Interviewer: The surface this antibody Fv covers on Bacillus subtilis chorismate mutase AroH is a short helix with neighboring loops and strands, where hydrophobic side chains lie among charged ones.

The target is: MMIRGIRGATTVERDTEEEILQKTKQLLEKIIEENHTKPEDVVQMLLSATPDLHAVFPAKAVRELSGWQYVPVTCMQEMDVTGGLKKCIRVMMTVQTDVPQDQIRHVYLEKVVVLRPDLSLTKNTEL

The starting antibody is: VH: QITLKESGPTLVKPTQTLTLTCTFSGFSFFDELIALSWIRQPPGKALEWLASIREDDGKFYNPSLKSRLTVTKDTSKNQVVLTMTNMDPVDTATYYCARMTIDGFDYWGQGTLVTVSS VL: DIQMTQSPSSLSTSVGDRVTITCRASQDISYFLAWYQQKPGKAPKLLIYDVSDLQSGVASRFSGSGSGTDFTFTISSLQPEDVATYFCQQYLDVPQTFGQGTKLEIK

Folding the sequences together gives this model.
Amino acid sequence: MMIRGIRGATTVERDTEEEILQKTKQLLEKIIEENHTKPEDVVQMLLSATPDLHAVFPAKAVRELSGWQYVPVTCMQEMDVTGGLKKCIRVMMTVQTDVPQDQIRHVYLEKVVVLRPDLSLTKNTEL
Amino acid sequence: QITLKESGPTLVKPTQTLTLTCTFSGFSFFDELIALSWIRQPPGKALEWLASIREDDGKFYNPSLKSRLTVTKDTSKNQVVLTMTNMDPVDTATYYCARMTIDGFDYWGQGTLVTVSS
Amino acid sequence: DIQMTQSPSSLSTSVGDRVTITCRASQDISYFLAWYQQKPGKAPKLLIYDVSDLQSGVASRFSGSGSGTDFTFTISSLQPEDVATYFCQQYLDVPQTFGQGTKLEIK
């Protein structure tokens, strides 16, 4: 068993509770599917939002995942650096797994896919 | 504050290899969701995206030109380098370095005109 | 590849007039559309992203609308410094592609 980080990111079109929760949930569900993640193997989950998102904590979306009530989740604001992204939600999930570091499946959805054309391949191939 | 500057030869002969350097400053090239990109514009014509490189060394190329293009970076010098092989007069254009984000190309260099002629 | 078609190719009008430029994508690009201004001898400048969102520092007389395949760029009251070529760009899919541009002149 090794400890690995799983990264993900997504975006919203509008700063609304409905869209933030929907997009965050979709991101988390895709990470779980791609990595076969079990809640008991998750050490922690960190979620960030860019400074332009105000409507809700993205972490509230974790409450919509059955069986994830004991996973510690913290929300934070992404640093407001020069040239930083807008309307972006990111996740870092720390997991216990047997998967080698270079085989972890990071997940990028919505607008962020334009920077990751390498991830548009089949489910078992990233490139 | 964010600046990008292209440098390299302004005249290249047919069949030669073009090498252009983009030097950047004023932002952290440290986010896997930002790329530096090369875009060209032939005189009087539309812009054409050529190649992009992310901080994590992820690279992607315009499929129509992929066999002729290589993009690399040197983060210690804040530089990105484009190499384009087998230059032809139709490749005469202004070559721009631009910053690619999820919202398009938000900062551009001034560009450098490259003329391909005997 | 997604083709971007602009109309008109050139436009000559007076200071204070409302300017409208259209852009059509060859397939649905949702909201992944940007507008750029390019003055003679200068690099392009991003004005609008996500169809209608103004880039920081861009004058409020510029606006955008549309969705899917049909998009519109508007200058509410033309100023002398707005003489330039304007073009749209889709960034939904690789290769990212640009319109041929609309050259705007003052009478």
């Amino acid at each position: 068993m090794m400890i690995r980080g799983i990264r993900g990111a997504t975006t919203v079109e509008r700063d609304t509770e409905e869209e933030i929760l929907q997009k965050t949930k979709q991101l988390l569900e895709k990470i779980i599917e791609e990595n076969h993640t079990k809640p008991e193997d998750v050490v922690q989950m960190l979620l960030s939002a860019t400074p332009d998102l105000h409507a809700v904590f993205p972490a509230k979306a974790v409450r919509e995942l059955s069986g994830w009530q004991y996973v510690p989740v913290t929300c934070m604001q992404e640093m407001d650096v020069t040239g930083g992204l807008k309307k972006c939600i990111r996740v870092m999930m720390t997991v216990q797994t047997d998967v080698p570091q270079d085989q972890i499946r990071h997940v990028y959805l919505e607008k962020v896919v334009v920077l990751r054309p390498d991830l548009s391949l089949t489910k078992n191939t990233e490139l | 504050q964010i600046t990008l500057k292209e440098s390299g030869p302004t005249l290249v002969k047919p069949t030669q290899t073009l090498t252009l350097t983009c030097t950047f400053s004023g932002f952290s090239f440290f986010d896997e969701l930002i790329a530096l990109s090369w875009i060209r514009q032939p005189p009087g014509k539309a812009l054409e995206w050529l190649a992009s490189i992310r901080e994590d060394d992820g690279k992607f190329y315009n499929p129509s030109l992929k066999s002729r293009l290589t993009v690399t970076k040197d983060t210690s010098k804040n530089q990105v380098v484009l190499t384009m092989t087998n230059m032809d007069p139709v490749d005469t254009a202004t070559y721009y370095c631009a910053r690619m984000t999820i919202d398009g190309f938000d900062y551009w260099g001034q560009g450098t005109l490259v003329t391909v002629s005997s | 590849d997604i083709q971007m078609t602009q109309s008109p190719s050139s436009l000559s009008t007076s200071v204070g007039d409302r300017v409208t430029i259209t852009c059509r994508a060859s397939q649905d690009i949702s909201y992944f559309l940007a507008w750029y201004q390019q003055k003679p001898g200068k690099a392009p400048k991003l004005l609008i992203y996500d169809v209608s969102d103004l880039q920081s520092g861009v004058a409020s007389r510029f606006s955008g609308s549309g969705s899917g395949t049909d998009f519109t760029f508007t200058i509410s009251s033309l100023q002398p410094e707005d003489v330039a070529t304007y073009f749209c760009q889709q960034y939904l899919d690789v290769p990212q592609t640009f319109g041929q541009g609309t050259k705007l002149e003052i009478k």

How do they meet?

Designer: Numbering sequentially along each chain, heavy-chain Leu33 and Ile102 rest on target Val112, while acidic antibody residues pair with target Arg7, Lys87, Arg90 and Lys111. None of these antibodies has been made or tested; structures and outcomes alike are computed.

Interviewer: With heavy-chain p.Asp31Tyr, p.Ala35Ser and p.Ile102Phe, would the antibody hold on more firmly?

Designer: No, about as firmly as before, the prediction says. In CDR-H3, Phe102 reaches further than isoleucine, adding target Thr11, Leu85 and Leu115. In CDR-H1, Ser35 makes no lasting contact, Tyr31 gives up the salt bridge to target Arg90, and neighboring Glu32 loses target Arg7. Gains and losses may cancel, and the starting design stays.

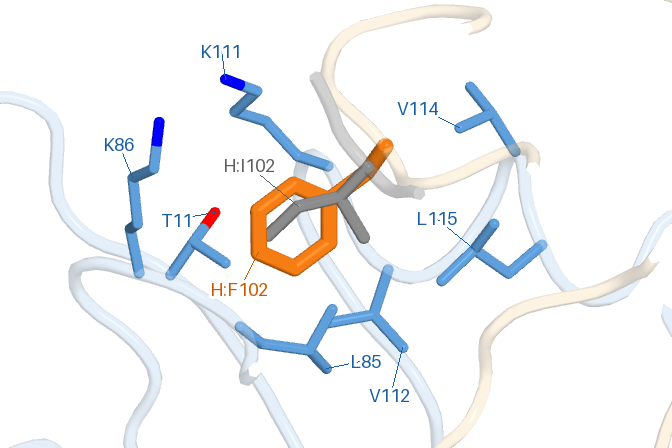
Heavy-chain p.Ile102Phe near target Leu85, Lys111 and Leu115, with the old side chain gray, the new one orange and target residues blue. Dashes in these pictures mark polar contacts in a single prediction; the text counts only contacts that most of the models share.

Interviewer: What impact does light-chain p.Val94Tyr have on binding strength?

Designer: Predicted strength is essentially unaffected. This CDR-L3 residue still lies against target Pro117 and now reaches Leu121, but heavy-chain Met100 loses its packing against target Leu115. The mutant is set aside.

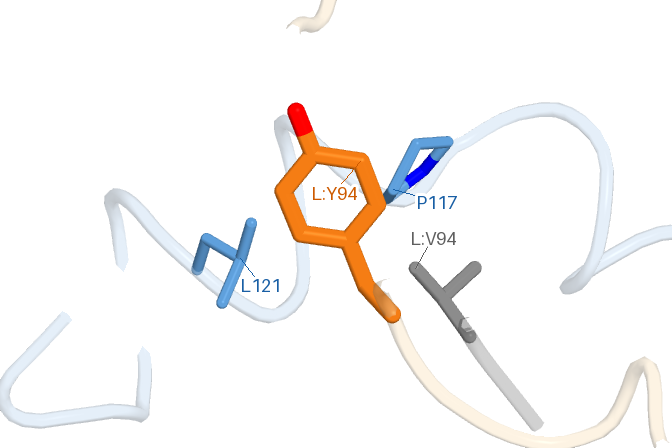
Light-chain p.Val94Tyr beside target Pro117 and Leu121.

Interviewer: Would heavy-chain p.Arg54Phe with light-chain p.Phe32Tyr and p.Val94Tyr make a stronger or weaker candidate?

Designer: Stronger, as modelled. In heavy-chain CDR-H2, Phe54 keeps arginine's packing against target Leu115 and Arg116. It sacrifices a backbone hydrogen bond and a salt bridge to target Asp118, but removes a positive charge beside Arg116. The hydroxyls of light-chain Tyr32, in CDR-L1, and Tyr94 allow hydrogen bonds to the target backbone at Lys111 and Leu115, respectively. Tyr94 alone makes little difference, and the credit here cannot be divided. All three carry forward.

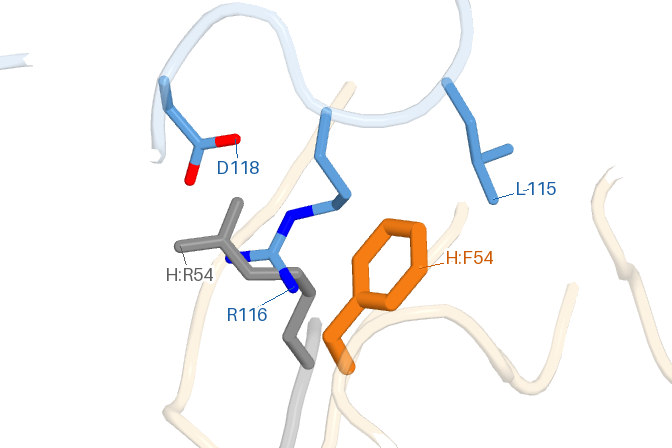
Heavy-chain p.Arg54Phe beside target Leu115, Arg116 and Asp118.

Interviewer: I only have budget for mutants that improve binding. Does combining heavy-chain p.Met100Ala, p.Thr101Asn and p.Ile102Leu qualify?

Designer: It qualifies; predicted binding goes up. Within CDR-H3, Ala100 lets go of target Leu115, and position 101 still only grazes the surface. Leu102 keeps target Leu85, Lys111 and Leu115 while adding Cys88 and Val112. Leucine's shape may suit this largely hydrophobic patch, though no mutant isolates it. All three join the best design so far.

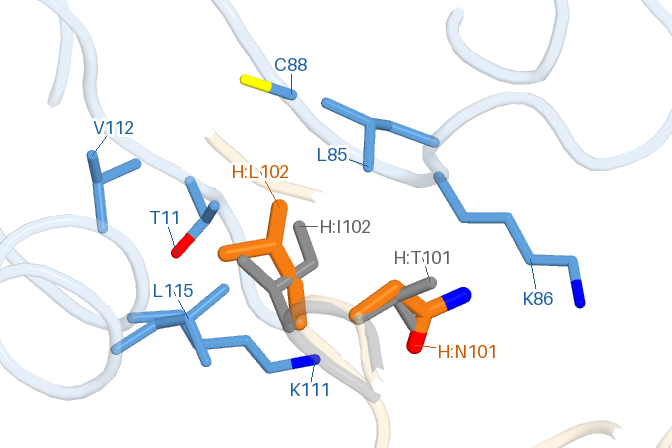
Heavy-chain p.Ile102Leu and p.Thr101Asn near target Leu85, Cys88, Lys111 and Val112.

Interviewer: Would light-chain p.Leu92Tyr give a firmer hold?

Designer: Yes, slightly firmer in the prediction. Either side chain at this CDR-L3 position merely brushes target Val114, so the benefit may be indirect: the backbone of heavy-chain Leu102 gains a hydrogen bond to target Lys111. The substitution is kept.

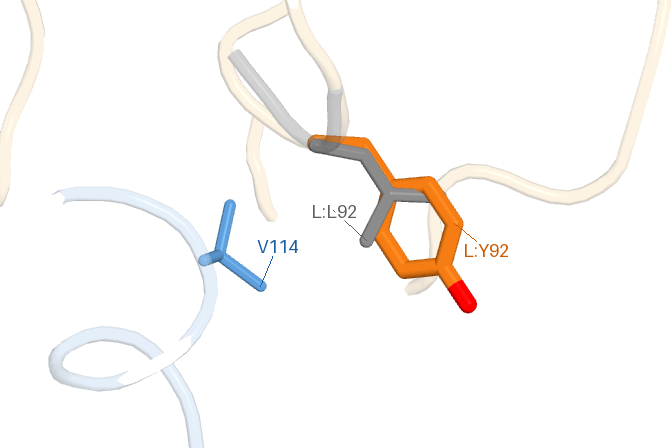
Light-chain p.Leu92Tyr beside target Val114.

Interviewer: How does light-chain p.Tyr49Trp affect binding strength?

Designer: Computed strength is about unchanged. The larger ring at this framework position extends from target Lys86 to Lys87, but covering flexible lysines may offer little. Tyrosine stays.

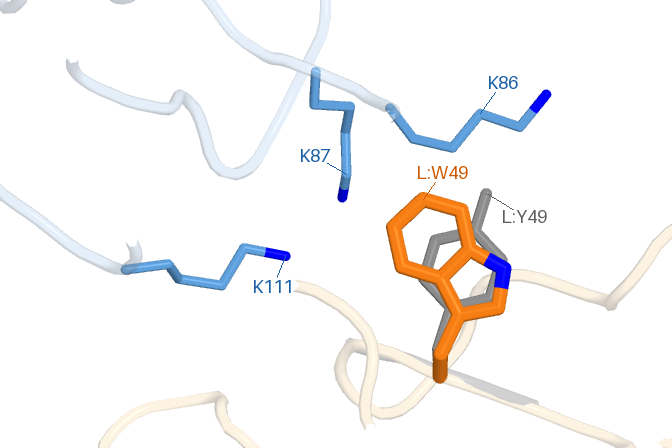
Light-chain p.Tyr49Trp near target Lys86, Lys87 and Lys111.

Interviewer: Is heavy-chain p.Leu33Glu with light-chain p.Tyr31Lys and p.Tyr49Glu a stronger or weaker candidate?

Designer: Far weaker, by prediction. Heavy-chain Leu33, in CDR-H1, nestles against target Leu85, Val112, Leu115 and Arg116. Glutamate retains only Leu85 and pairs with target Arg90, which heavy-chain Asp31 and Glu32 both lose. Light-chain Lys31 scarcely reaches target Glu13, while Glu49 pairs with target Lys86. Trading hydrophobic packing for a third consecutive acid plausibly hurts, although the substitutions come together. None is kept.

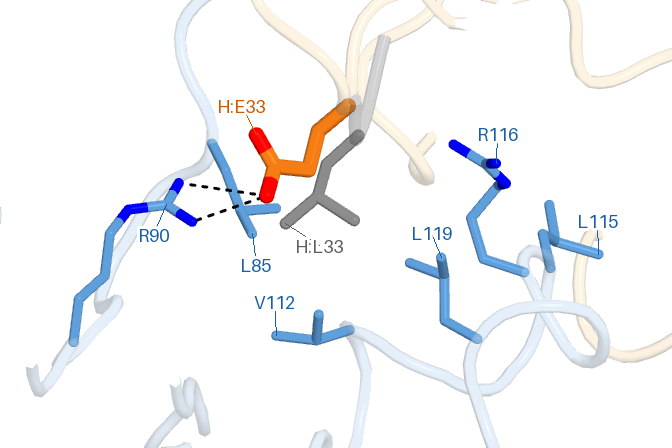
Heavy-chain p.Leu33Glu among target Leu85, Arg90, Val112 and Leu115.

Interviewer: Does light-chain p.Tyr31Ile earn a place in my budget?

Designer: It doesn't; predicted binding goes down. This CDR-L1 tyrosine spans target Glu13 and Lys111, whereas isoleucine reaches only Glu13. The backbone hydrogen bond between heavy-chain Leu102 and target Lys111 also disappears. Those losses may contribute, and tyrosine stays.

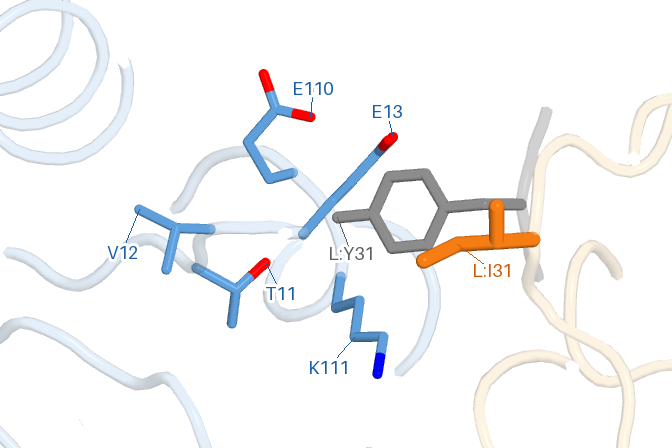
Light-chain p.Tyr31Ile near target Glu13 and Lys111.

Interviewer: Would light-chain p.Tyr31Ile, p.Val51Ile and p.Gln55Glu together grip more firmly?

Designer: No, less firmly than the best design so far, as modelled. Ile31 again misses target Lys111. In CDR-L2, position 51 stays off the target, and Glu55 gains a salt bridge to target Lys86 while Asp50 loses one to target Lys87. The new pairing apparently cannot compensate, so the mutant is dropped.

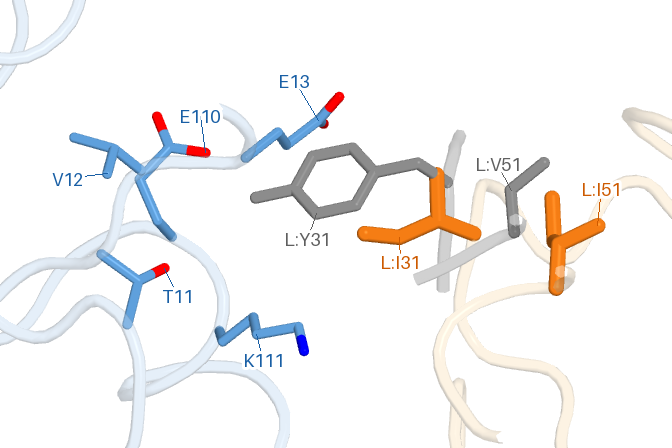
Light-chain p.Tyr31Ile and p.Val51Ile with target Glu13, Glu110 and Lys111.

Interviewer: What does light-chain p.Tyr32Glu do to binding strength?

Designer: Predicted strength decreases slightly. Glutamate still leans on target Lys111 but forms no salt bridge, and it loses tyrosine's hydrogen bond to that residue's backbone and its packing against target Val114. The ring and hydroxyl seem more useful than a charge, so Tyr32 remains.

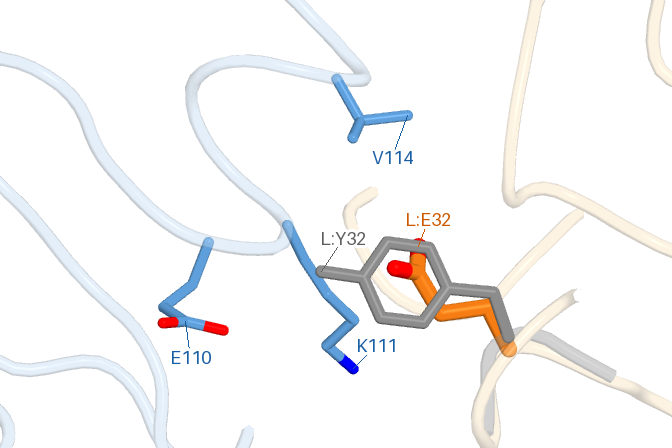
Light-chain p.Tyr32Glu beside target Glu110, Lys111 and Val114.

Interviewer: Would heavy-chain p.Gly58Val with light-chain p.Tyr31Ile and p.Gln55Asp be stronger or weaker?

Designer: Neither; the prediction looks equivalent. Heavy-chain Val58, in CDR-H2, settles against target Arg116 and Asp118, which glycine only skims. Light-chain Ile31 loses target Lys111 as before, and Asp55, like glutamine, hardly meets target Lys86. The accompanying substitutions may offset isoleucine's cost, but nothing carries forward.

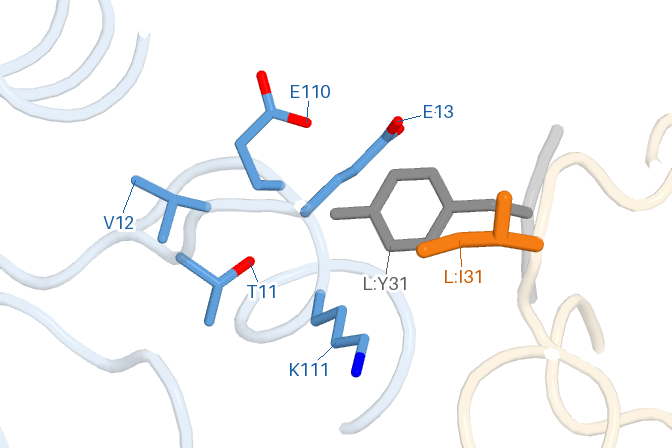
Light-chain p.Tyr31Ile with target Glu13, Glu110 and Lys111.

Interviewer: Does light-chain p.Tyr31Lys alone qualify for my budget?

Designer: It doesn't; computed binding is flat. Lysine exchanges tyrosine's packing against target Glu13 and Lys111 for a salt bridge to Glu13, apparently an even trade. That suggests it is not, by itself, behind the large drop in the mutant containing heavy-chain Glu33. Tyrosine is retained.

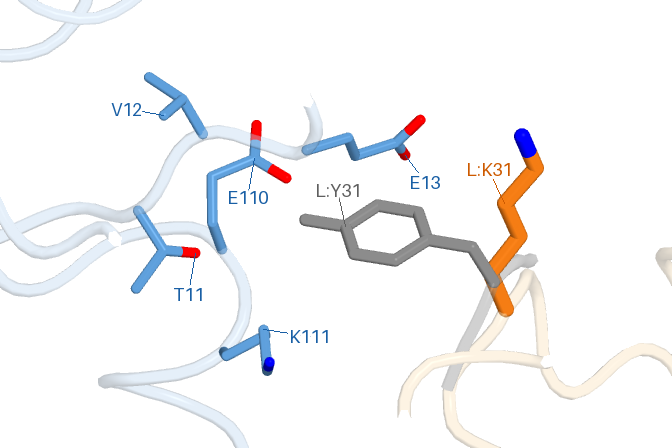
Light-chain p.Tyr31Lys near target Glu13 and Lys111.

Interviewer: Would heavy-chain p.Gly58Val alone tighten the hold?

Designer: No, the expected hold is about the same. Valine again meets target Arg116 and Asp118, but heavy-chain Phe60 loses Asp118, so packing may simply be redistributed. This leaves unclear what offsets light-chain Ile31 in the earlier combination. Glycine stays.

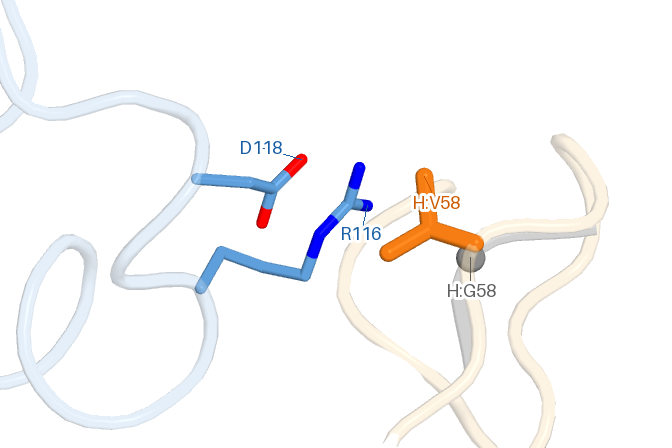
Heavy-chain p.Gly58Val beside target Arg116 and Asp118.

Interviewer: What is the impact of heavy-chain p.Asn101Lys and p.Leu102Trp with light-chain p.Tyr92Thr?

Designer: Predicted binding strength decreases sharply. Heavy-chain Trp102 picks up target Gly84 but loses Cys88, Val112, Leu115 and the hydrogen bond to Lys111. Heavy-chain Lys101 stays peripheral, and light-chain Thr92 has no stable contact. The antibody shifts on the target, and heavy-chain Asp31 parts from target Arg90. Tryptophan may be too bulky, though the other substitutions could share the blame. None is adopted.

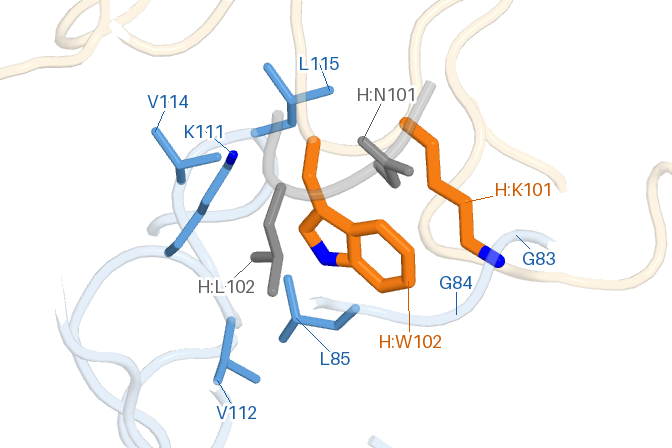
Heavy-chain p.Leu102Trp and p.Asn101Lys near target Gly84, Leu85, Lys111 and Leu115.

Interviewer: Which design comes out best overall?

Designer: It carries heavy-chain p.Arg54Phe, p.Met100Ala, p.Thr101Asn and p.Ile102Leu, with light-chain p.Phe32Tyr, p.Leu92Tyr and p.Val94Tyr. It is predicted to bind far better than the start, with a confidently modelled interface.

Its sequence is: VH: QITLKESGPTLVKPTQTLTLTCTFSGFSFFDELIALSWIRQPPGKALEWLASIFEDDGKFYNPSLKSRLTVTKDTSKNQVVLTMTNMDPVDTATYYCARANLDGFDYWGQGTLVTVSS VL: DIQMTQSPSSLSTSVGDRVTITCRASQDISYYLAWYQQKPGKAPKLLIYDVSDLQSGVASRFSGSGSGTDFTFTISSLQPEDVATYFCQQYYDYPQTFGQGTKLEIK

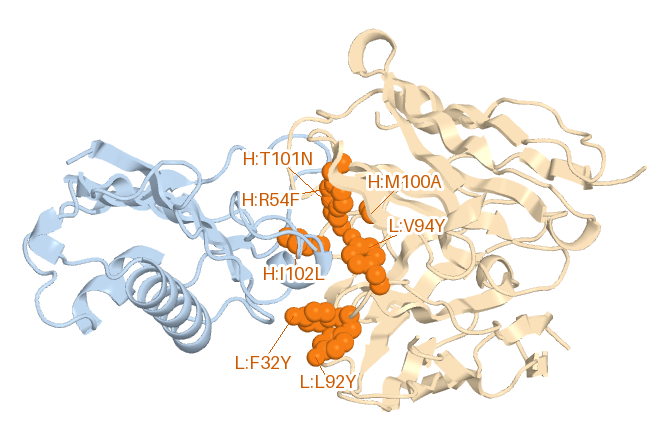
The final complex, with the target pale blue, the antibody pale orange and side chains that differ from the start as orange spheres.

Interviewer: So what does this target want from a binder?

Designer: The predictions favor medium-sized hydrophobic side chains over target Leu85, Val112 and Leu115, supplied by heavy-chain Leu33 and Leu102, with uncharged heavy-chain Phe54 beside target Arg116. They favor light-chain tyrosines at 32 and 94 to bond with the target backbone, and slightly at 92. Light-chain position 31 does comparably with tyrosine or lysine facing target Glu13.

Around that center, acids meet the target's positive charges: heavy-chain Asp31 and Glu32 at Arg90, heavy-chain Asp103 and light-chain Asp50 at Lys111, and light-chain Asp53 at Lys87.

The predictions disfavor isoleucine on its own at light-chain 31 and, mildly, glutamate at light-chain 32. From combined substitutions only, they also caution against an acid at heavy-chain 33 and tryptophan at heavy-chain 102. Extra bulk at light-chain 49 or heavy-chain 58 adds contact without a predicted gain.